Researcher: The target is a BolA family transcriptional regulator from Pseudomonadota, possibly a single domain of it.

Target sequence: MTDLSLAQQMHQTLAQRLVPTSLEVLDESAAHAGHAGANGTGFGTHFRVRISSPLFTGKPRVAQHRLVYDSLQEFIDQGVHALAIEVL

Starting nanobody, numbered sequentially along its chain: QVQLVESGGGLVQAGGSLRLSCAASGFTFSNNTMAWYRQAPGKQRELVAAISSDGITPYADFVKGRFTISRGNAKNTVYLQMNSLSVEDTAVYYCATIRSDLALKLDYYWGQGTQVTVSS

Modelled complex:
């Protein structure tokens, strides 16, 4: 009974990789697709990441976003369809 | 309970080197980012270096290749090799880890710190 949701896994991965000073991972899949399947498969497709990190200092927005995307590549490969990034 | 214990600080002349160590317990060390921060008198605590679970090692710009962070997962220890030290590196150095909890919150954990003093 220790299975993490996709949101929890993404949050953990970002905490492990980007030294965030603030971090939110929001599952917005229901707002975009109506619902996940009734069988509770756990597929999330649309996420929003709100993040601040000292690693972003002095970097242009494109480079900041790339750090986040690169950190989450395995989730994108697994089916995260849309990822909105807000650098705070 | 997370515990982080720093060692290896001390007095060193400018241009010298020190190696800091941080022994960690109370969590799965290999799965977590470890970091070194520092705080000089009258300044805010600032990131020096971090090392991710994957071995990615971001450094603050002021490091300029002088410091190297590493980890020994078998010893649950993170290291900071500091070379070419200057008086501006004088600070208390803190080991830290950042953990994600099940409520999607960040938890920062800090050691007690080790003093590094660089004399000219």
């Amino acid at each position: 009974m220790t299975d993490l949701s996709l949101a929890q896994q993404m949050h953990q991965t970002l905490a492990q990789r980007l030294v965030p000073t603030s971090l939110e991972v929001l599952d917005e899949s229901a707002a975009h697709a109506g619902h996940a399947g009734a069988n509770g498969t756990g597929f999330g497709t649309h996420f929003r990441v709100r993040i601040s990190s000292p690693l972003f200092t002095g970097k242009p927005r494109v480079a900041q976003h790339r750090l986040v995307y690169d950190s989450l590549q395995e989730f994108i490969d697994q089916g995260v369809h849309a990822l909105a990034i807000e650098v705070l | 309970q997370v515990q982080l214990v720093e060692s290896g600080g001390g007095l060193v002349q400018a241009g010298g080197s020190l190696r800091l160590s941080c022994a960690a317990s109370g969590f799965t060390f290999s799965n977590n980012t470890m970091a070194w921060y520092r705080q000089a008198p009258g300044k805010q605590r600032e990131l020096v270096a971090a090392i991710s679970s994957d071995g990615i090692t971001p450094y603050a710009d002021f490091v300029k290749g002088r410091f190297t962070i590493s980890r020994g997962n078998a010893k649950n220890t993170v290291y900071l090799q500091m070379n070419s030290l200057s008086v501006e590196d004088t600070a208390v150095y803190y080991c830290a880890t950042i953990r994600s909890d099940l409520a999607l919150k960040l938890d920062y954990y800090w050691g007690q710190g080790t003093q590094v003093t660089v004399s000219s």

Where does the nanobody sit?

Modeller: On the target helix carrying H11, Q16 and R17, the loop and strand that follow, and a patch at P54 and L55. All structures and outcomes here are computed, not measured.

Researcher: Does T33V in CDR1 improve the fit to the target?

Modeller: Yes, predicted binding improves, making this the running best. Threonine's hydrogen bond to the backbone of target Q16 gives way to packing against that residue. Binder S52 also gains contact with Q16, and framework L47 with target V19 and L55, suggesting closer seating overall.

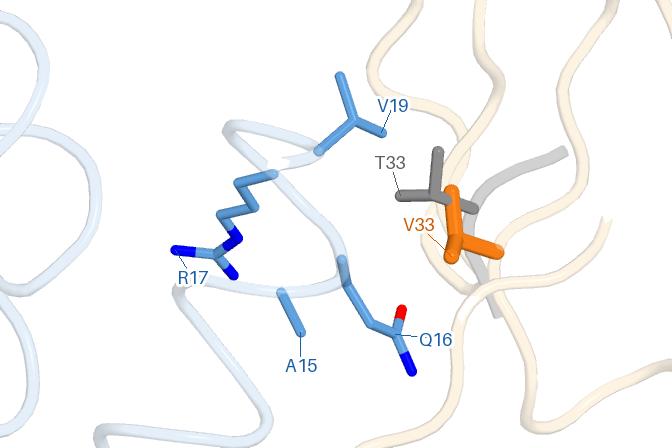
T33V, with the old side chain gray, the new one orange, and target A15, Q16, R17 and V19 blue. Here and below, any dashes link polar atoms that lie close in one sampled model; the text goes by what most predictions agree on, which may be fewer bonds.

Researcher: Is the binder worse than the running best after D54N in CDR2?

Modeller: Yes, it is predicted to bind worse. Neutral asparagine still touches target R17 but cannot keep aspartate's salt bridge, the likely cost. The newly gained contacts of binder L47 and S52 also disappear.

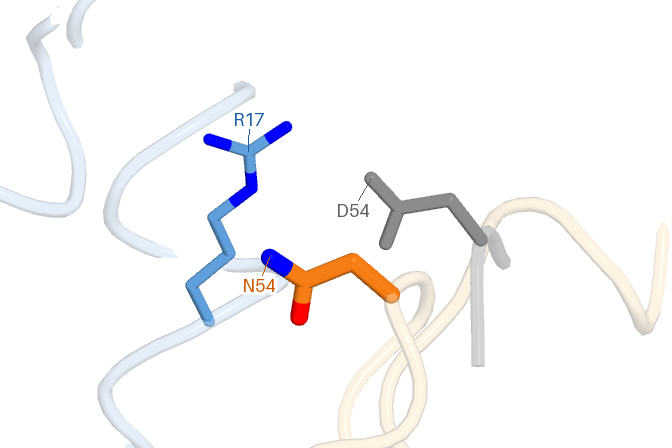
D54N beside target R17.

Researcher: Would S52Y/L106N make the binder better?

Modeller: Probably not; it looks far worse, with no reliable predicted placement. Before, CDR2's S52 lies against target Q16, and CDR3's L106 against target H11, P20, S22 and L23. Added bulk at 52 or lost hydrophobicity at 106 could be responsible.

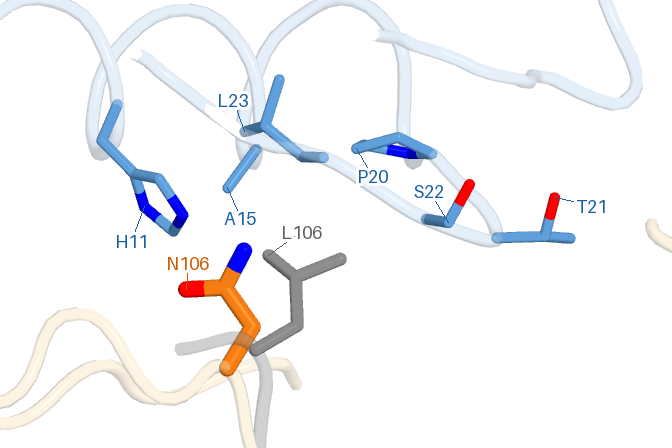
L106N laid onto the earlier pose, near target H11, P20, S22 and L23.

Researcher: Does K105R in CDR3 improve complementarity?

Modeller: No, predicted binding is essentially unchanged. Both positively charged side chains only graze target H11, and lysine stays.

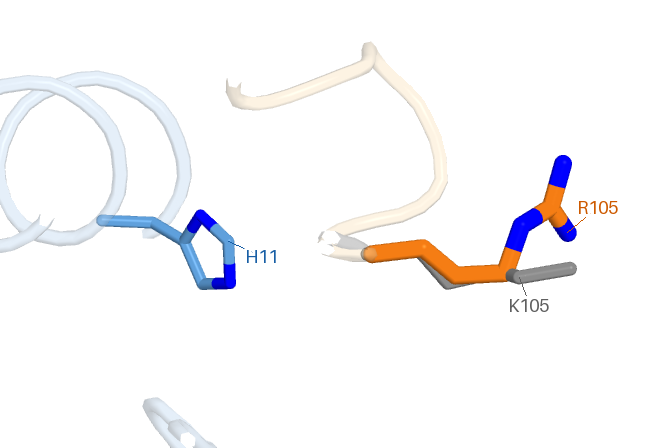
K105R beside target H11.

Researcher: Is the binder worse after L106I/Y108D in CDR3?

Modeller: Yes, far worse in the prediction. Isoleucine keeps target H11, P20 and L23 but loses S22, while aspartate drops tyrosine's hydrogen bond to the target's P20 backbone. Binder L47 also leaves target V19. Either the altered branching or a charge beside this nonpolar loop might hurt.

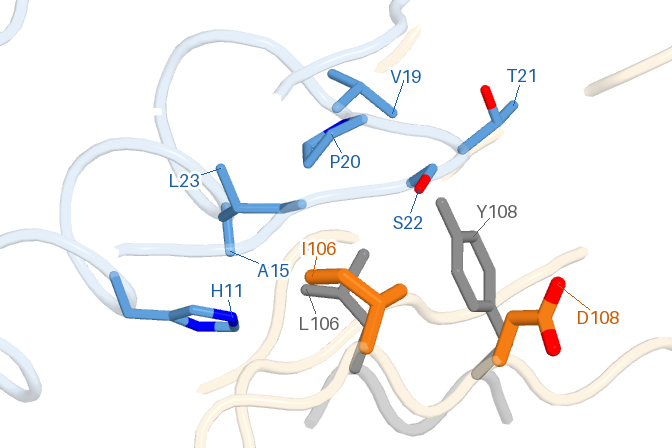
L106I/Y108D near target H11, V19, P20, S22 and L23.

Researcher: Would N31T/V33T in CDR1 make it better?

Modeller: Probably not; modelled binding looks worse. Threonine 33 regains its hydrogen bond to the backbone of target Q16, but binder positions 31 and 53 lose theirs to that residue, and S52 loses contact. That seems a poor trade, though neither swap can be blamed alone.

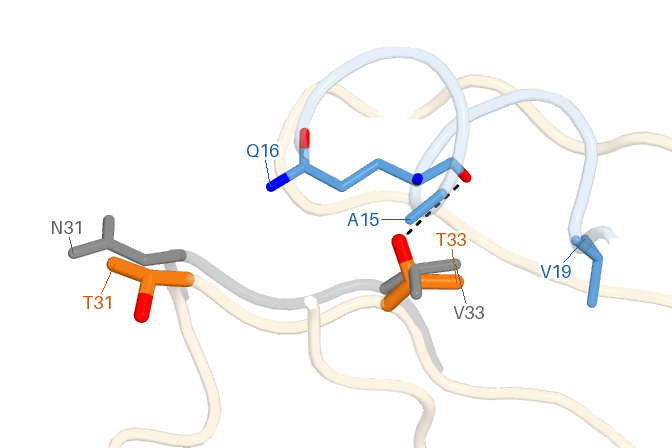
N31T/V33T near target A15, Q16 and V19.

Researcher: Does L106W improve the fit?

Modeller: No, predicted binding worsens sharply, and no dependable arrangement emerges. Leucine nestles among target H11, P20, S22 and L23, where tryptophan is probably too large.

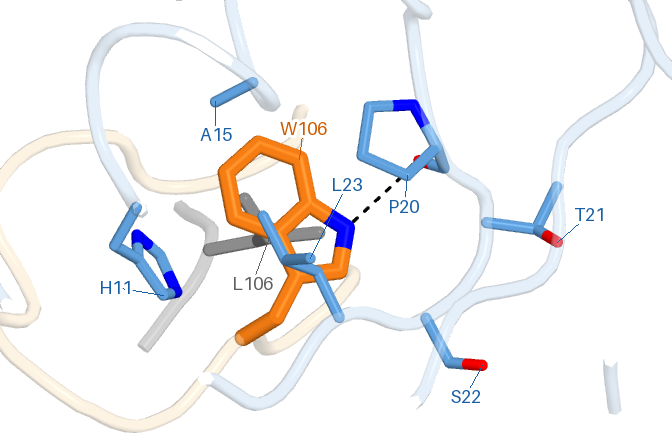
L106W near target H11, P20, S22 and L23.

Researcher: Is the I56Y/I98L variant worse than the running best?

Modeller: No, it is predicted to bind better, and both swaps carry forward. In CDR2, tyrosine rests against target R17 as isoleucine does. In CDR3, position 98 shifts from target V19 to A15, while binder V33 and A50 pick up V19. This hydrophobic packing may outweigh what binder S100 and L102 lose around target Q8, H11 and Q12, but the credit cannot be divided between the swaps.

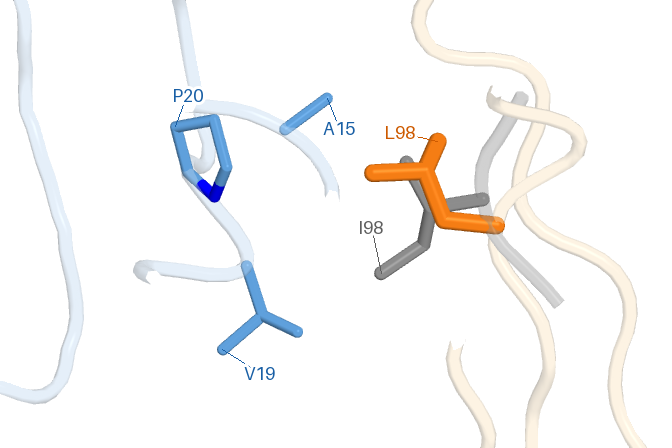
I98L near target A15, V19 and P20.

Researcher: Would V33H/P58F make the binder better?

Modeller: Probably not; the prediction is far worse, and the binder shifts. Histidine hydrogen-bonds to the target backbone at A15 and Q16, while CDR2's position 58 trades target L55 for P54 and T57. Binder L47 loses target V19 and L55, and binder N31 its bond to Q16. The larger rings may unseat the nanobody.

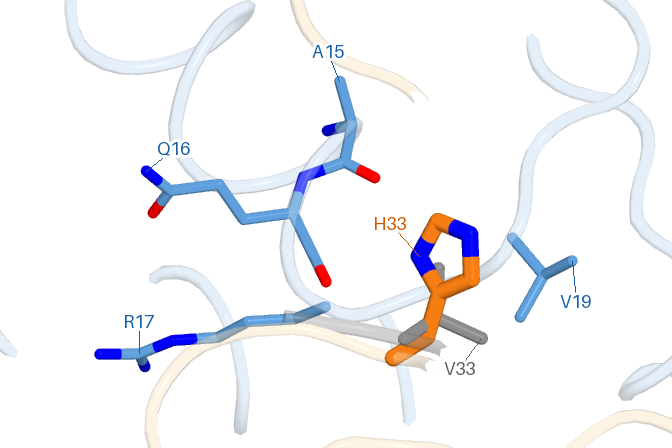
V33H near target A15, Q16, R17 and V19, with the old binder laid onto the new pose.

Researcher: Does S53V/D54Y in CDR2 improve complementarity?

Modeller: No, computed binding worsens greatly. Serine's hydrogen bonds to target Q16 and aspartate's salt bridge to target R17 vanish. Valine merely brushes Q16 and tyrosine leans on it, apparently a poor substitute for polar pairing.

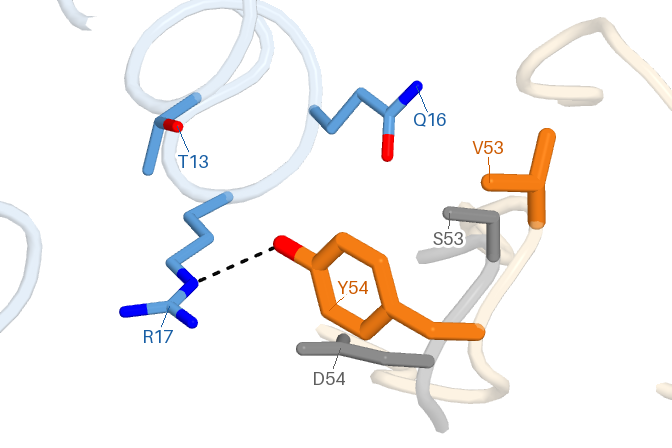
S53V/D54Y near target T13, Q16 and R17.

Researcher: Is the binder worse after V33T/Y56F?

Modeller: No, it is expected to bind about the same, so the running best stands. Phenylalanine keeps the contact with target R17, suggesting tyrosine's hydroxyl is dispensable. Threonine gives up target V19 but hydrogen-bonds to Q16, perhaps offsetting contacts that binder N31, S52 and S53 lose there. Valine's advantage may therefore depend on its surroundings.

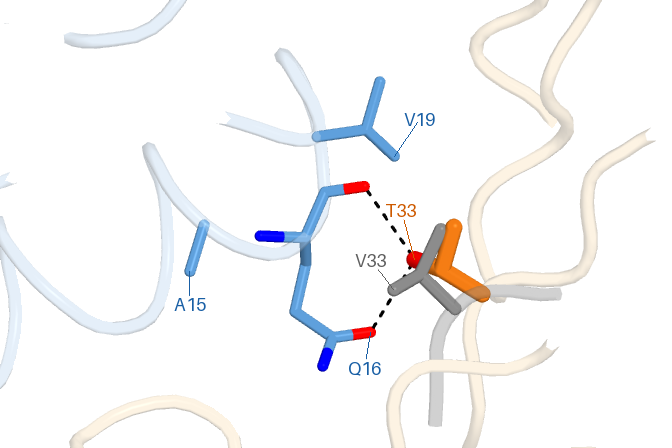
V33T near target A15, Q16 and V19.

Researcher: Would S100V/D107T in CDR3 make it better?

Modeller: Probably, yes; predicted binding improves, and this becomes the running best. Position 100 exchanges a hydrogen bond to target Q16 for nonpolar contact with H11, and binder L98 extends to target V19 and P20. Position 107 has no lasting target contact either way, but removing its charge could contribute indirectly.

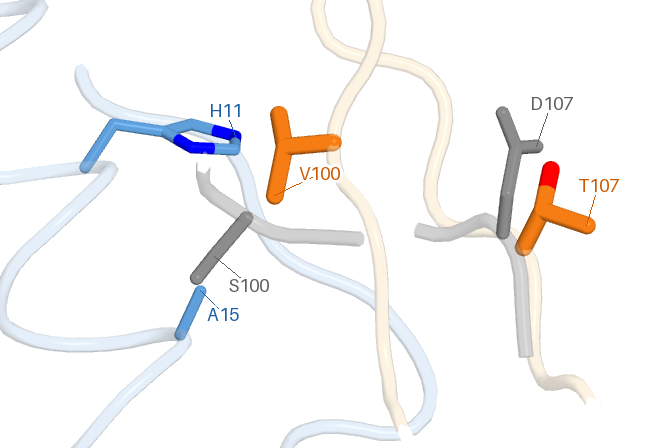
S100V/D107T near target H11 and A15, with the old binder laid onto the new pose.

Researcher: Does A50L in CDR2 improve the fit?

Modeller: No, modelled binding is about the same, so alanine stays. Leucine keeps target V19 and also reaches R17 and L18. The contacts don't explain why this brings no gain.

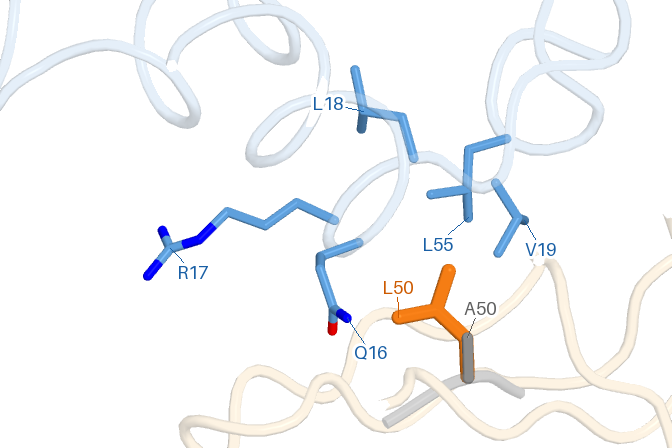
A50L near target R17, L18 and V19.

Researcher: Is the S52N/L98K variant worse than the running best?

Modeller: Yes, it is predicted to bind far worse and cannot be placed with confidence. Binder L98 covers target A15, V19 and P20, where burying lysine's charge would probably be costly. Replacing the small serine beside target Q16 may also matter.

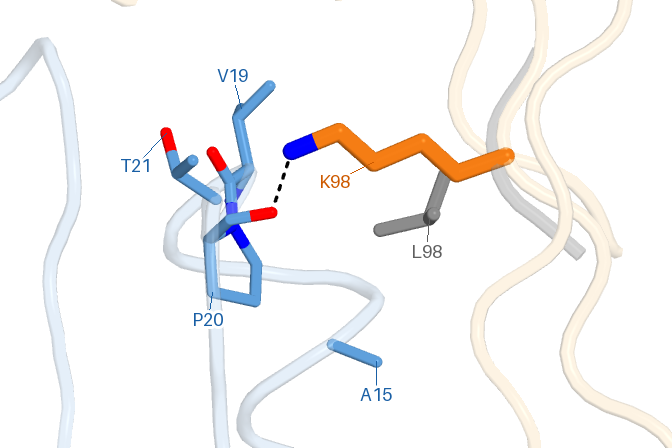
L98K near target A15, V19, P20 and T21.

Researcher: Would Y108Q make the binder better?

Modeller: Probably not; predicted binding looks unchanged, and tyrosine stays. Glutamine loses the hydrogen bonds to the target backbone at V19 and P20, so these seem dispensable here.

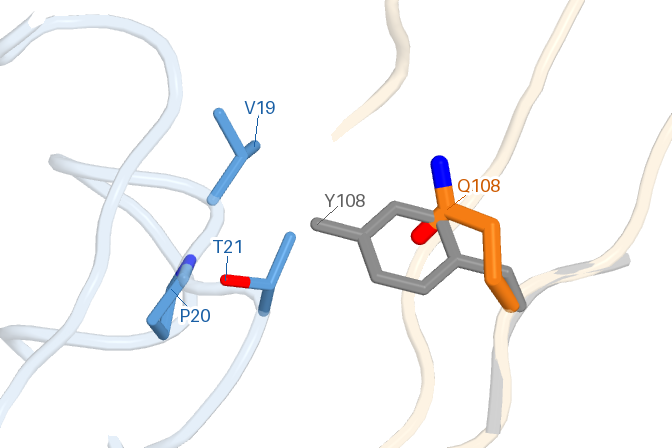
Y108Q near target V19, P20 and T21.

Researcher: Does L104H/L106Y in CDR3 improve complementarity?

Modeller: No, predicted binding is much worse. Histidine loses leucine's contact with target H11. Tyrosine keeps target P20 and S22 and hydrogen-bonds to the backbone from T21 to L23, yet lost hydrophobic contact at 104 or extra bulk at 106 may outweigh that.

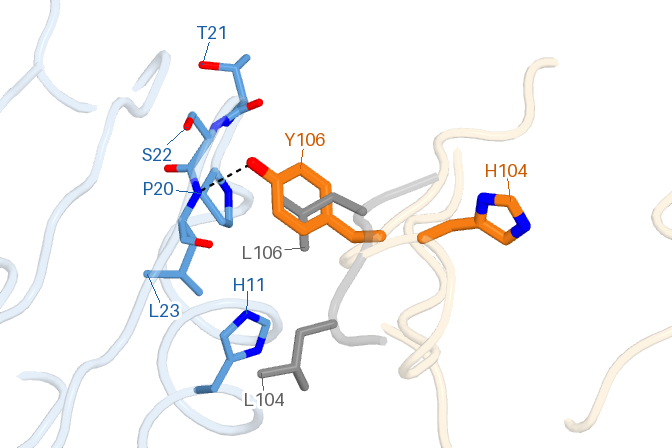
L104H/L106Y near target H11, P20, T21, S22 and L23.

Researcher: Which design is best overall?

Modeller: The one carrying T33V/I56Y/I98L/S100V/D107T. It is predicted to bind far better than the start, with a confidently modelled interface.

Its sequence: QVQLVESGGGLVQAGGSLRLSCAASGFTFSNNVMAWYRQAPGKQRELVAAISSDGYTPYADFVKGRFTISRGNAKNTVYLQMNSLSVEDTAVYYCATLRVDLALKLTYYWGQGTQVTVSS

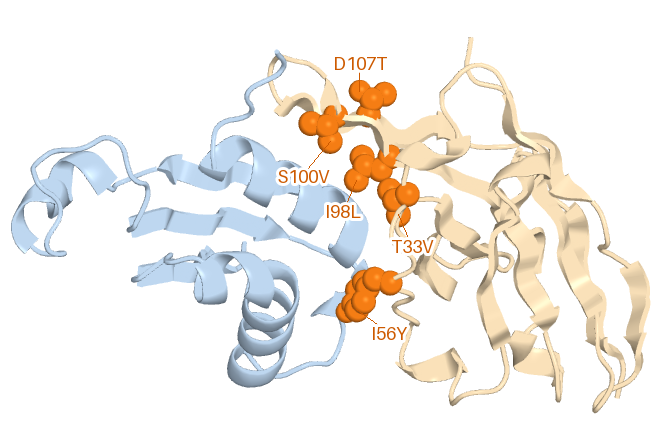
The final complex, with the target pale blue, the binder pale orange, and side chains that differ from the start as orange spheres.

Researcher: What does this target want from a binder?

Modeller: The predictions favor polar partners for target Q16 and R17. Binder D54 supplies a negative charge for R17, with an aromatic ring at 56 alongside. Binder N31 and S53 hydrogen-bond to Q16, with the small S52 against it.

Elsewhere they favor modest hydrophobic side chains: binder V33, L47 and L98 around target V19, binder V100 and L104 against target H11, and binder L106 against target P20 and S22. Binder positions 50, 105 and 108 show some tolerance.

They disfavor neutralizing 54 or putting tryptophan at 106. Less certainly, because those swaps come in pairs, they disfavor other replacements at 106, charge at 98, and larger side chains at 33, 52 and 58. Extra hydrogen bonds or contacts alone do not ensure better predicted binding.